# Antibody variants against a Propioniciclava Lrp/AsnC regulator

Leucine, alanine and proline side chains offer no hydrogen bonds, so an antibody has to recognize them by shape while accommodating the polar groups around them. That was the problem at this site on an Lrp/AsnC family transcriptional regulator from Propioniciclava, where such residues lay among acidic and other polar ones across helices, strands and loops.

Target sequence: MERIDEQIIGLLSRDGRMSYTDLGKATGLSTSAAQQRVRRLEQRGVITGYKAIVDPQALGKLLTGFVSVRLRDDMSEDELPELIADLPEVVSCYSMAGLASYLLKVQVESPADLERVLKEIRHRVSVATETQLVLSVPYADRPLV

Starting antibody Fv: VH: EVQLLESGGGLVQPGGSLRLSCAASGFLVSFSIMSWVRQAPGKGLEWVSAIVGDRGSIYYADSVKGRFTISRDNSKNTLYLQMNSLRAEDTAVYYCAKWQNLRFYWGQGTLVTVSS VL: DIQMTQSPSSLSASVGDRVTITCRASQSIGIFVNWYQQKPGKAPKLLIYAASNLQSGVPSRFSGSGSGTDFTLTISSLQPEDFATYYCQQFWHTPIVTFGQGTKVEIK

Modelled complex:
């Protein structure tokens, strides 16, 4: 990876709406050269996408929990993600090494909603769950470069 | 830091109206859970109303439903409580409060007295 | 509505005493209870959040315990500055909350 490509990734990681002209000014490239490099990074899968970053509180999602999931003996390890994929409150699903098979990030409106979601997960899949509540998020998903 | 400053309290006759204001700084009212909590003299804390999130979902205690209206002005970063048809039992210190991090962050309160 | 029944309503104790205040919820609410201290003429101050977590800057003589329906605030060695009223507060259906009636602690 060239040094200038790493600079572009850093700039876009902090401002994904930065124009090719402004990228060029920041890196010493012409607008067309900046565009060409960004498109190449996208084509090669180095830049996998762009998203708005949204404060969950603005959407009324006031409580975040991490749910450790351990599958019971009668359940295949590979089935859980598909069985709960349509639960919008489950925003992340990680396959884990160790005692828990999965770790779920859950975003809900209230503690009562958390209980509802946990009951729904346990209804759909034969699992034991353990939940840790998030108090605050000092930072998350900081740029890699 | 979160700062909340209530104003608009005072003496009002039964059946009257009063509007409380809460000026906020250090955060955006429009993206927050804002609440009113009141305390009658010598009595405990009573939750009154809340407004939640960007869409402004609104909640009231039964004791004030239909008489009180919570609102906000996002351009002034200010929360309001319009109190109509006031009764003697509405006499209280009214706190503006922000719900975040599993707790309330409180203003200093403003006194409303409903008396002939 | 989830009702929080606090006891005792008042108590008198000496400096150095262990003080225990209880709060009972009308339904199971997990650990979703806070404890506040309020001194005359002041806004409430958070002591304990989520049943047992001590707020930063609060003396370690304060502790909380319980889950489900029964919750306890303990002051291990009462100090003169602990003269205040204490409230439990449930937040099971946030943003709708309810408070206990309060416990007034007086120092002999």
């Amino acid at each position: 990876m060239e040094r200038i490509d790493e600079q572009i990734i850093g700039l876009l990681s902090r401002d994904g709406r930065m124009s090719y002209t402004d990228l060029g000014k920041a890196t010493g490239l012409s607008t067309s050269a900046a565009q060409q490099r960004v498109r190449r990074l996208e084509q090669r899968g180095v830049i996998t996408g762009y998203k708005a970053i949204v404060d969950p509180q603005a959407l009324g999602k006031l409580l975040t929990g991490f749910v450790s999931v351990r599958l019971r003996d009668d359940m295949s390890e590979d089935e859980l993600p598909e069985l709960i994929a349509d639960l919008p409150e489950v925003v992340s699903c990680y396959s884990m090494a160790g005692l828990a098979s999965y770790l779920l990030k859950v975003q809900v409106e209230s503690p009562a909603d958390l209980e509802r979601v946990l009951k729904e997960i346990r209804h759909r899949v034969s699992v034991a769950t353990e939940t840790q509540l998030v108090l605050s998020v000092p930072y998350a998903d900081r740029p890699l470069v | 830091e979160v700062q909340l400053l209530e104003s608009g309290g005072g003496l009002v006759q039964p059946g009257g109206s009063l509007r409380l204001s809460c000026a906020a700084s250090g955060f955006l009212v429009s993206f927050s859970i804002m609440s009113w909590v009141r305390q009658a003299p010598g009595k405990g804390l009573e939750w009154v109303s809340a407004i939640v999130g960007d869409r402004g979902s609104i909640y009231y205690a039964d004791s004030v439903k239909g008489r009180f209206t919570i609102s906000r002005d996002n351009s002034k970063n200010t929360l309001y409580l319009q109190m109509n048809s006031l009764r003697a039992e509405d006499t209280a210190v009214y706190y503006c409060a922000k719900w975040q991090n599993l707790r309330f962050y409180w203003g200093q309160g403003t006194l409303v007295t409903v008396s002939s | 509505d989830i009702q929080m029944t606090q006891s005792p309503s008042s108590l008198s104790a000496s400096v150095g005493d262990r003080v225990t205040i209880t709060c009972r919820a009308s339904q199971s609410i997990g650990i979703f209870v806070n404890w506040y201290q309020q001194k005359p003429g002041k806004a409430p101050k958070l002591l304990i959040y989520a049943a047992s977590n001590l707020q930063s800057g609060v003396p370690s003589r304060f502790s909380g315990s319980g889950s489900g329906t029964d919750f306890t605030l303990t002051i291990s060695s009462l100090q003169p500055e602990d003269f205040a009223t204490y409230y439990c507060q449930q937040f099971w259906h946030t943003p709708i909350v309810t408070f206990g009636q309060g416990t007034k602690v007086e120092i002999k």

The prefixes H: and L: mark the antibody's heavy and light chains, each numbered sequentially, and target residues have no prefix. Every structure was computed and every statement about binding inferred from those models, with nothing measured. A script made each mutation on the template, meaning the best design up to that point.

## Contacts with the target's leucines and the P111 helix

Design 1 changed L to M at position H:102 in CDR-H3, where the leucine had rested against L135 in a target loop. Predicted affinity held steady, and the template was kept. Methionine reached L63 as well as L135, while L:I31 met L133 and L:F32 met L63, but these added contacts brought no evident benefit.

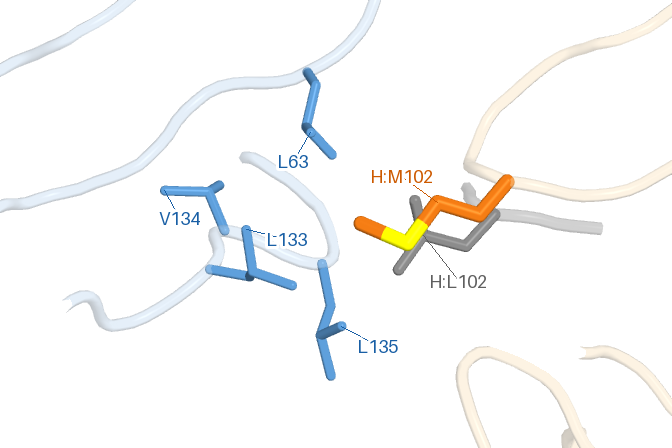
L to M at H:102 near L63, L133 and L135, with the old side chain gray, the new one orange and target residues blue. Each close-up shows one of several predicted models, with close polar atoms joined by dashes; only those that persist from model to model count as bonds in the text.

Design 2 changed W to F at position L:92 in CDR-L3. The tryptophan had covered P111, A112 and E115 on a helix and shared a backbone hydrogen bond with A112. The design came out level in the prediction and was set aside. Phenylalanine preserved all these contacts, suggesting that a single ring sufficed, although H:D54 lost its backbone bond to A58.

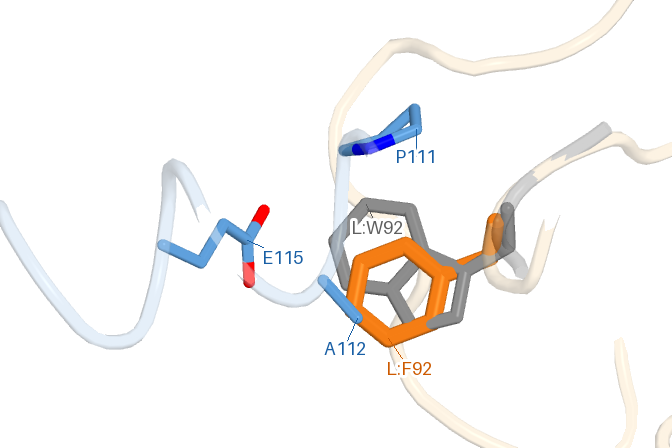
W to F at L:92, shown with P111, A112 and E115.

In design 3 the mutation was I to V at position H:33, a CDR-H1 residue in contact with L62 on a strand. It was predicted to strengthen binding, and this design became the template. Valine still touched L62, while H:N101 gained contact with L135 and L:T94 with L62. Removing one carbon may have let the neighboring loops settle closer.

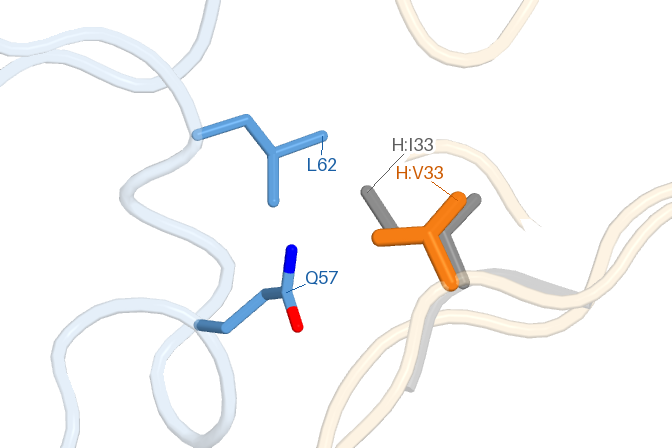
I to V at H:33, beside Q57 and L62.

Design 4 changed W to Y at position H:99 in CDR-H3, whose backbone had formed a hydrogen bond to Q57. Predicted affinity fell sharply, so tryptophan stayed. The complex could not be modelled reliably, leaving no contacts to interpret. Possibly the larger indole ring was needed to support the loop's shape.

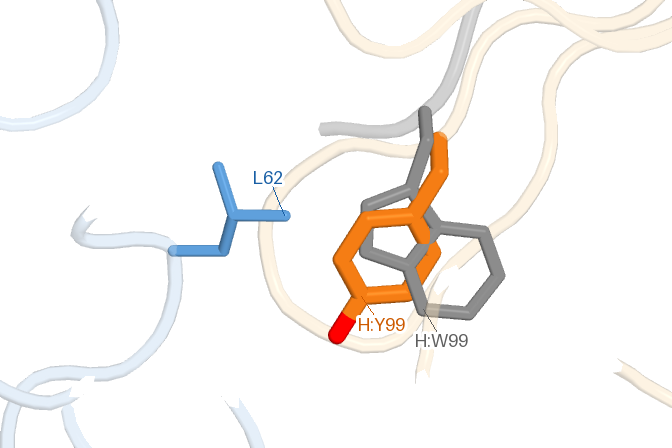
W to Y at H:99, shown with L62.

## The light-chain loops around P111 and L133

Design 5 repeated W to F at position L:92, now alongside H:V33. The tryptophan had again lain against P111, A112 and E115, with its backbone bonded to A112. Expected binding was about the same, and the template stood. Phenylalanine retained every one of these interactions, a further sign that the second ring was dispensable here.

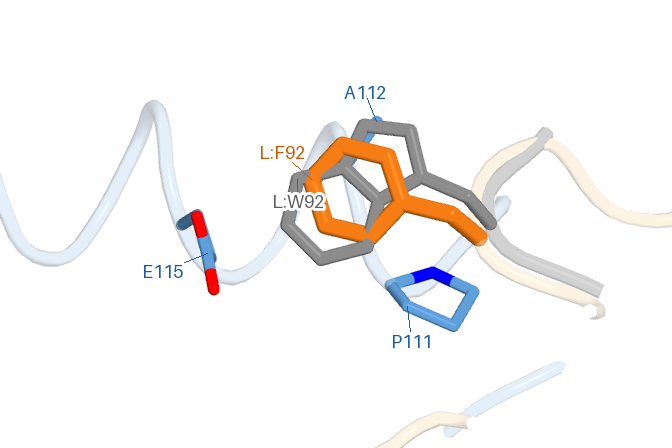
W to F at L:92, next to P111, A112 and E115.

Design 6 changed F to M at position L:91, where the CDR-L3 ring had pressed against P111. It came out behind in the prediction and was dropped. Methionine only grazed P111, and the contacts of H:L102 with L135 and L:T94 with L62 disappeared. Meanwhile L:I31 reached L133, L:F32 reached L63, and L:T94 formed a hydrogen bond to the E109 backbone. A flat ring probably fitted the proline better than a flexible chain did.

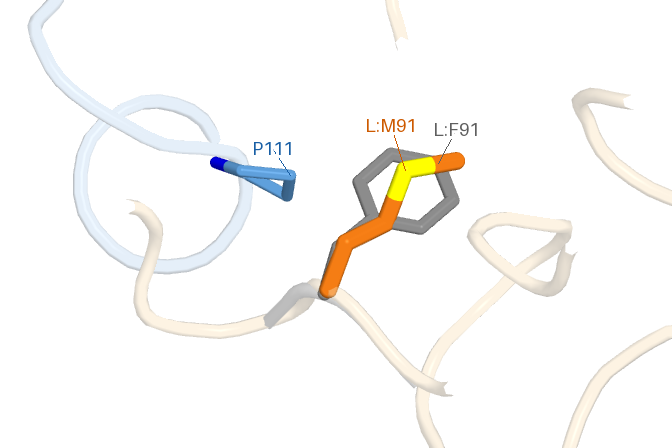
F to M at L:91, beside P111.

Design 7 introduced F to L at position L:32 in CDR-L1, where phenylalanine had spanned P111 and L133. The result was expected to be a much weaker binder and was not kept. No dependable bound arrangement emerged, so the reason remained uncertain. Leucine, though also hydrophobic, may have lacked the reach and flat face to cover both residues.

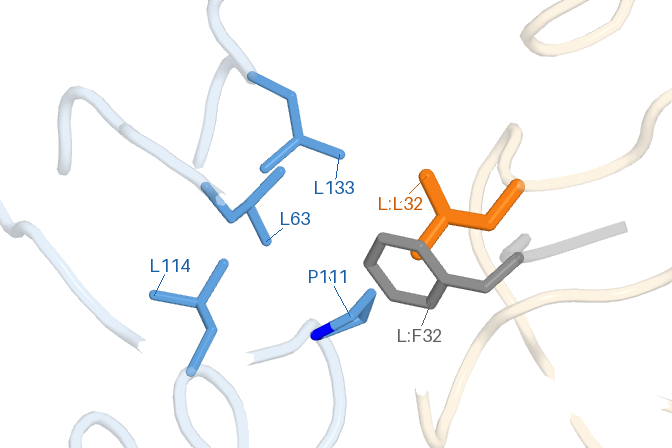
F to L at L:32, among L63, P111, L114 and L133.

Design 8 changed W to Y at position L:92, the residue that had covered P111, A112 and E115. Predicted affinity hardly moved, and tryptophan remained. Tyrosine kept that packing and the backbone bond to A112, and added a hydrogen bond to E115. The new bond may merely have replaced ones made with water.

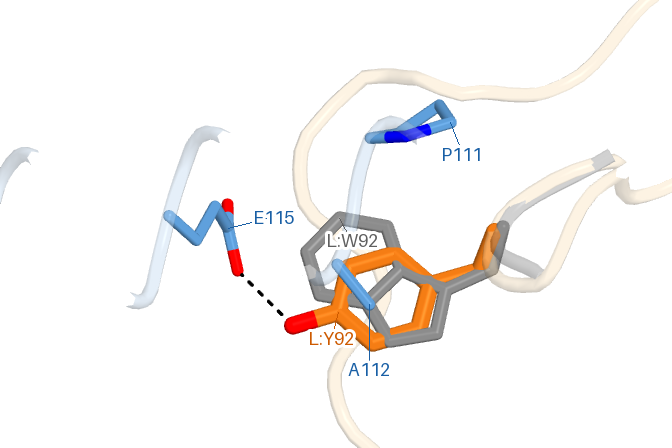
W to Y at L:92, with P111, A112 and E115.

In design 9 the mutation was I to W at position L:31 in CDR-L1, where isoleucine had only brushed L133. It was predicted to weaken binding, and the template was retained. Tryptophan made fuller contact with L133, so the contacts did not explain the loss. Its bulk may have been awkward for the loop to accommodate.

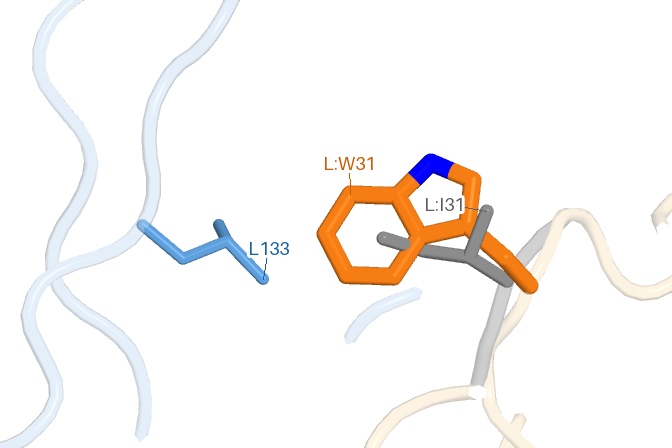
I to W at L:31, beside L133.

## The heavy-chain loops around A58 and L62

Design 10 changed D to N at position H:54 in CDR-H2, which had shared a backbone hydrogen bond with A58 on a helix. The prediction placed it level with the template, which stayed. Asparagine made the same bond, suggesting that the negative charge mattered little.

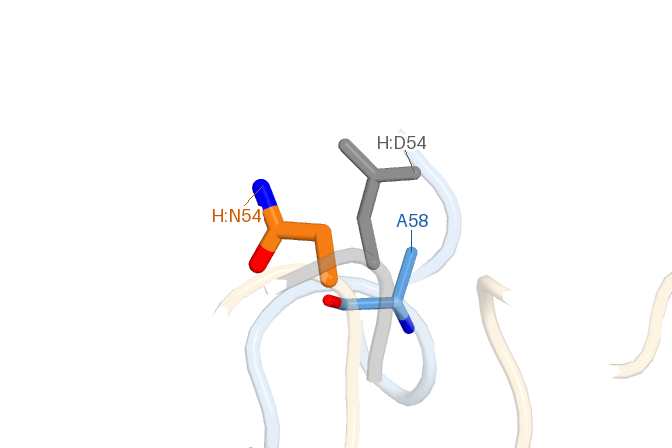
D to N at H:54, shown with A58.

Design 11 changed F to G at position H:31 in CDR-H1, removing a ring that had leaned on A58. Predicted affinity rose, and glycine was carried forward. It made only glancing contact with Q57 and A58, so added packing could not account for the gain. The ring may have crowded the helix, or glycine may have allowed a more favorable backbone shape.

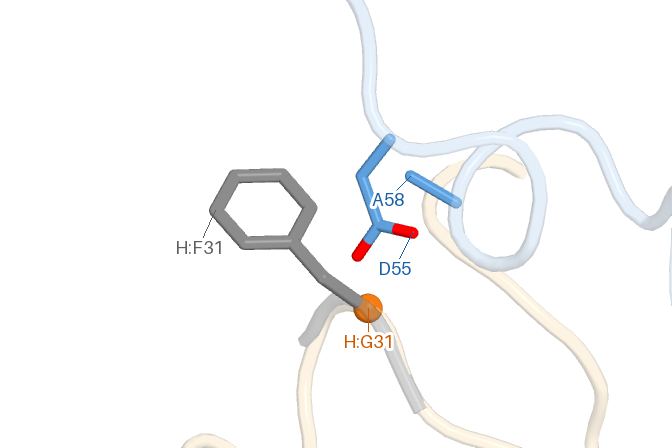
F to G at H:31, near D55 and A58.

Design 12 introduced D to V at position H:54, where aspartate had held A58 through the backbone alone. This design came out ahead in the prediction and became the template. Valine kept the bond and also packed against A58, while L:I31 gained contact with L133 and L:F32 with L63. Since asparagine had made no difference, the likely benefit was nonpolar contact with the alanine, rather than loss of charge.

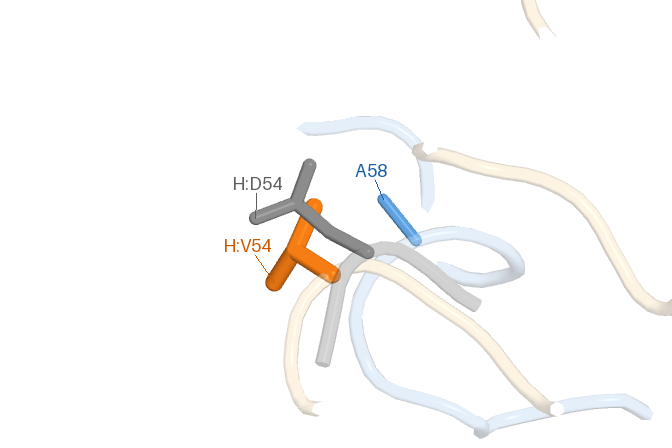
D to V at H:54, beside A58.

Design 13 changed V to A at position H:33, where valine had sat against L62. It was expected to be a stronger binder and took over as the template. Alanine still touched L62, and no new contact explained the gain. The progression from isoleucine through valine to alanine suggested a tight space that suited a small side chain.

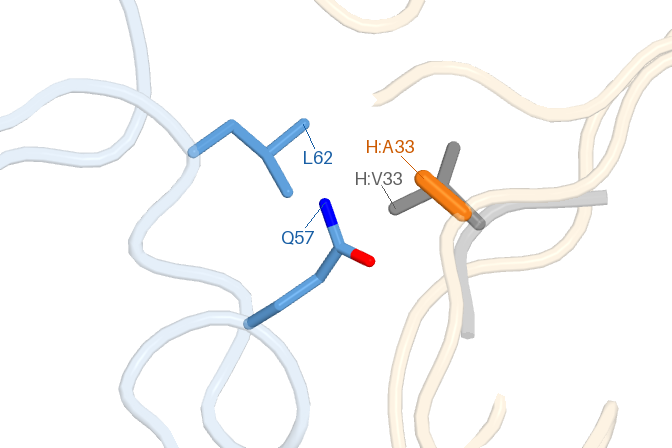
V to A at H:33, with Q57 and L62.

## The CDR3 loops at A112 and L62

Design 14 changed H to M at position L:93, where histidine had touched A112. Predicted binding was essentially unchanged, and histidine was kept. Methionine made the same contact, which apparently required neither a ring nor polar nitrogens.

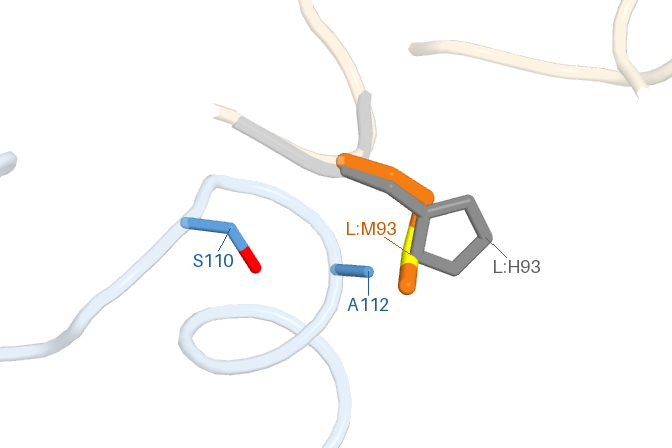
H to M at L:93, near S110 and A112.

Design 15 changed W to R at position H:99. In this template, tryptophan had packed against L62 in addition to its backbone bond to Q57. The design came out far behind in the prediction and was discarded. Arginine still reached L62 but lacked the Q57 bond. H:L102 lost L135, and L:T94 lost a hydrogen bond to the E109 backbone while gaining contact with S110. Together with the tyrosine result, this suggested that the broad, rigid indole helped organize the surrounding interface.

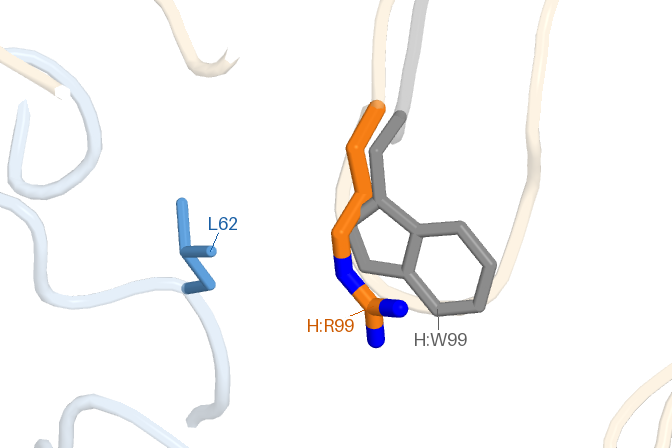
W to R at H:99, shown with L62.

## The interface as a whole

Design 13 was the best overall, with predicted affinity far above that of the start. It carried F to G at H:31, I to A at H:33 by way of valine, and D to V at H:54. In its model, H:G31 also shared a backbone hydrogen bond with A58.

Final sequence: VH: EVQLLESGGGLVQPGGSLRLSCAASGFLVSGSAMSWVRQAPGKGLEWVSAIVGVRGSIYYADSVKGRFTISRDNSKNTLYLQMNSLRAEDTAVYYCAKWQNLRFYWGQGTLVTVSS VL: DIQMTQSPSSLSASVGDRVTITCRASQSIGIFVNWYQQKPGKAPKLLIYAASNLQSGVPSRFSGSGSGTDFTLTISSLQPEDFATYYCQQFWHTPIVTFGQGTKVEIK

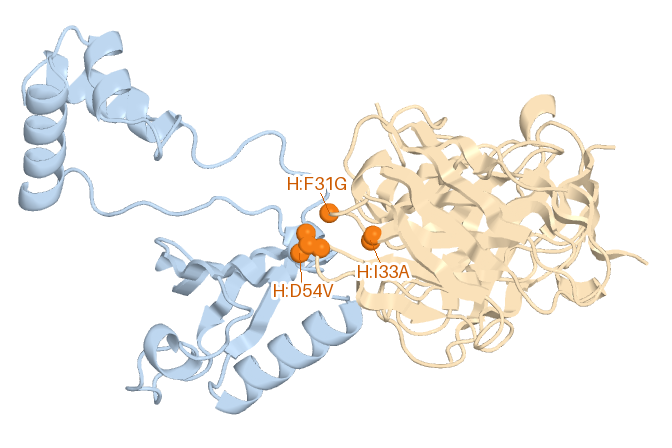
The final complex, with the target pale blue, the antibody pale orange and side chains that differ from the start as orange spheres.

The predictions favored an interface built on three aromatic residues: H:W99 at Q57 and L62, L:F32 across P111 and L133, and L:F91 on P111. Around A58 and L62 they preferred compact residues, namely glycine at H:31, alanine at H:33 and nonpolar valine at H:54. H:N101, H:L102 and the framework residue L:Y49 covered L135, while L:T94 bonded to the E109 backbone.

There was latitude at L:92, where tryptophan, phenylalanine and tyrosine served alike, and methionine was tolerated at H:102 and L:93. The changes to avoid, by these predictions, were tyrosine or arginine at H:99, loss of the ring at L:32 or L:91, and extra bulk at H:31, H:33 or L:31.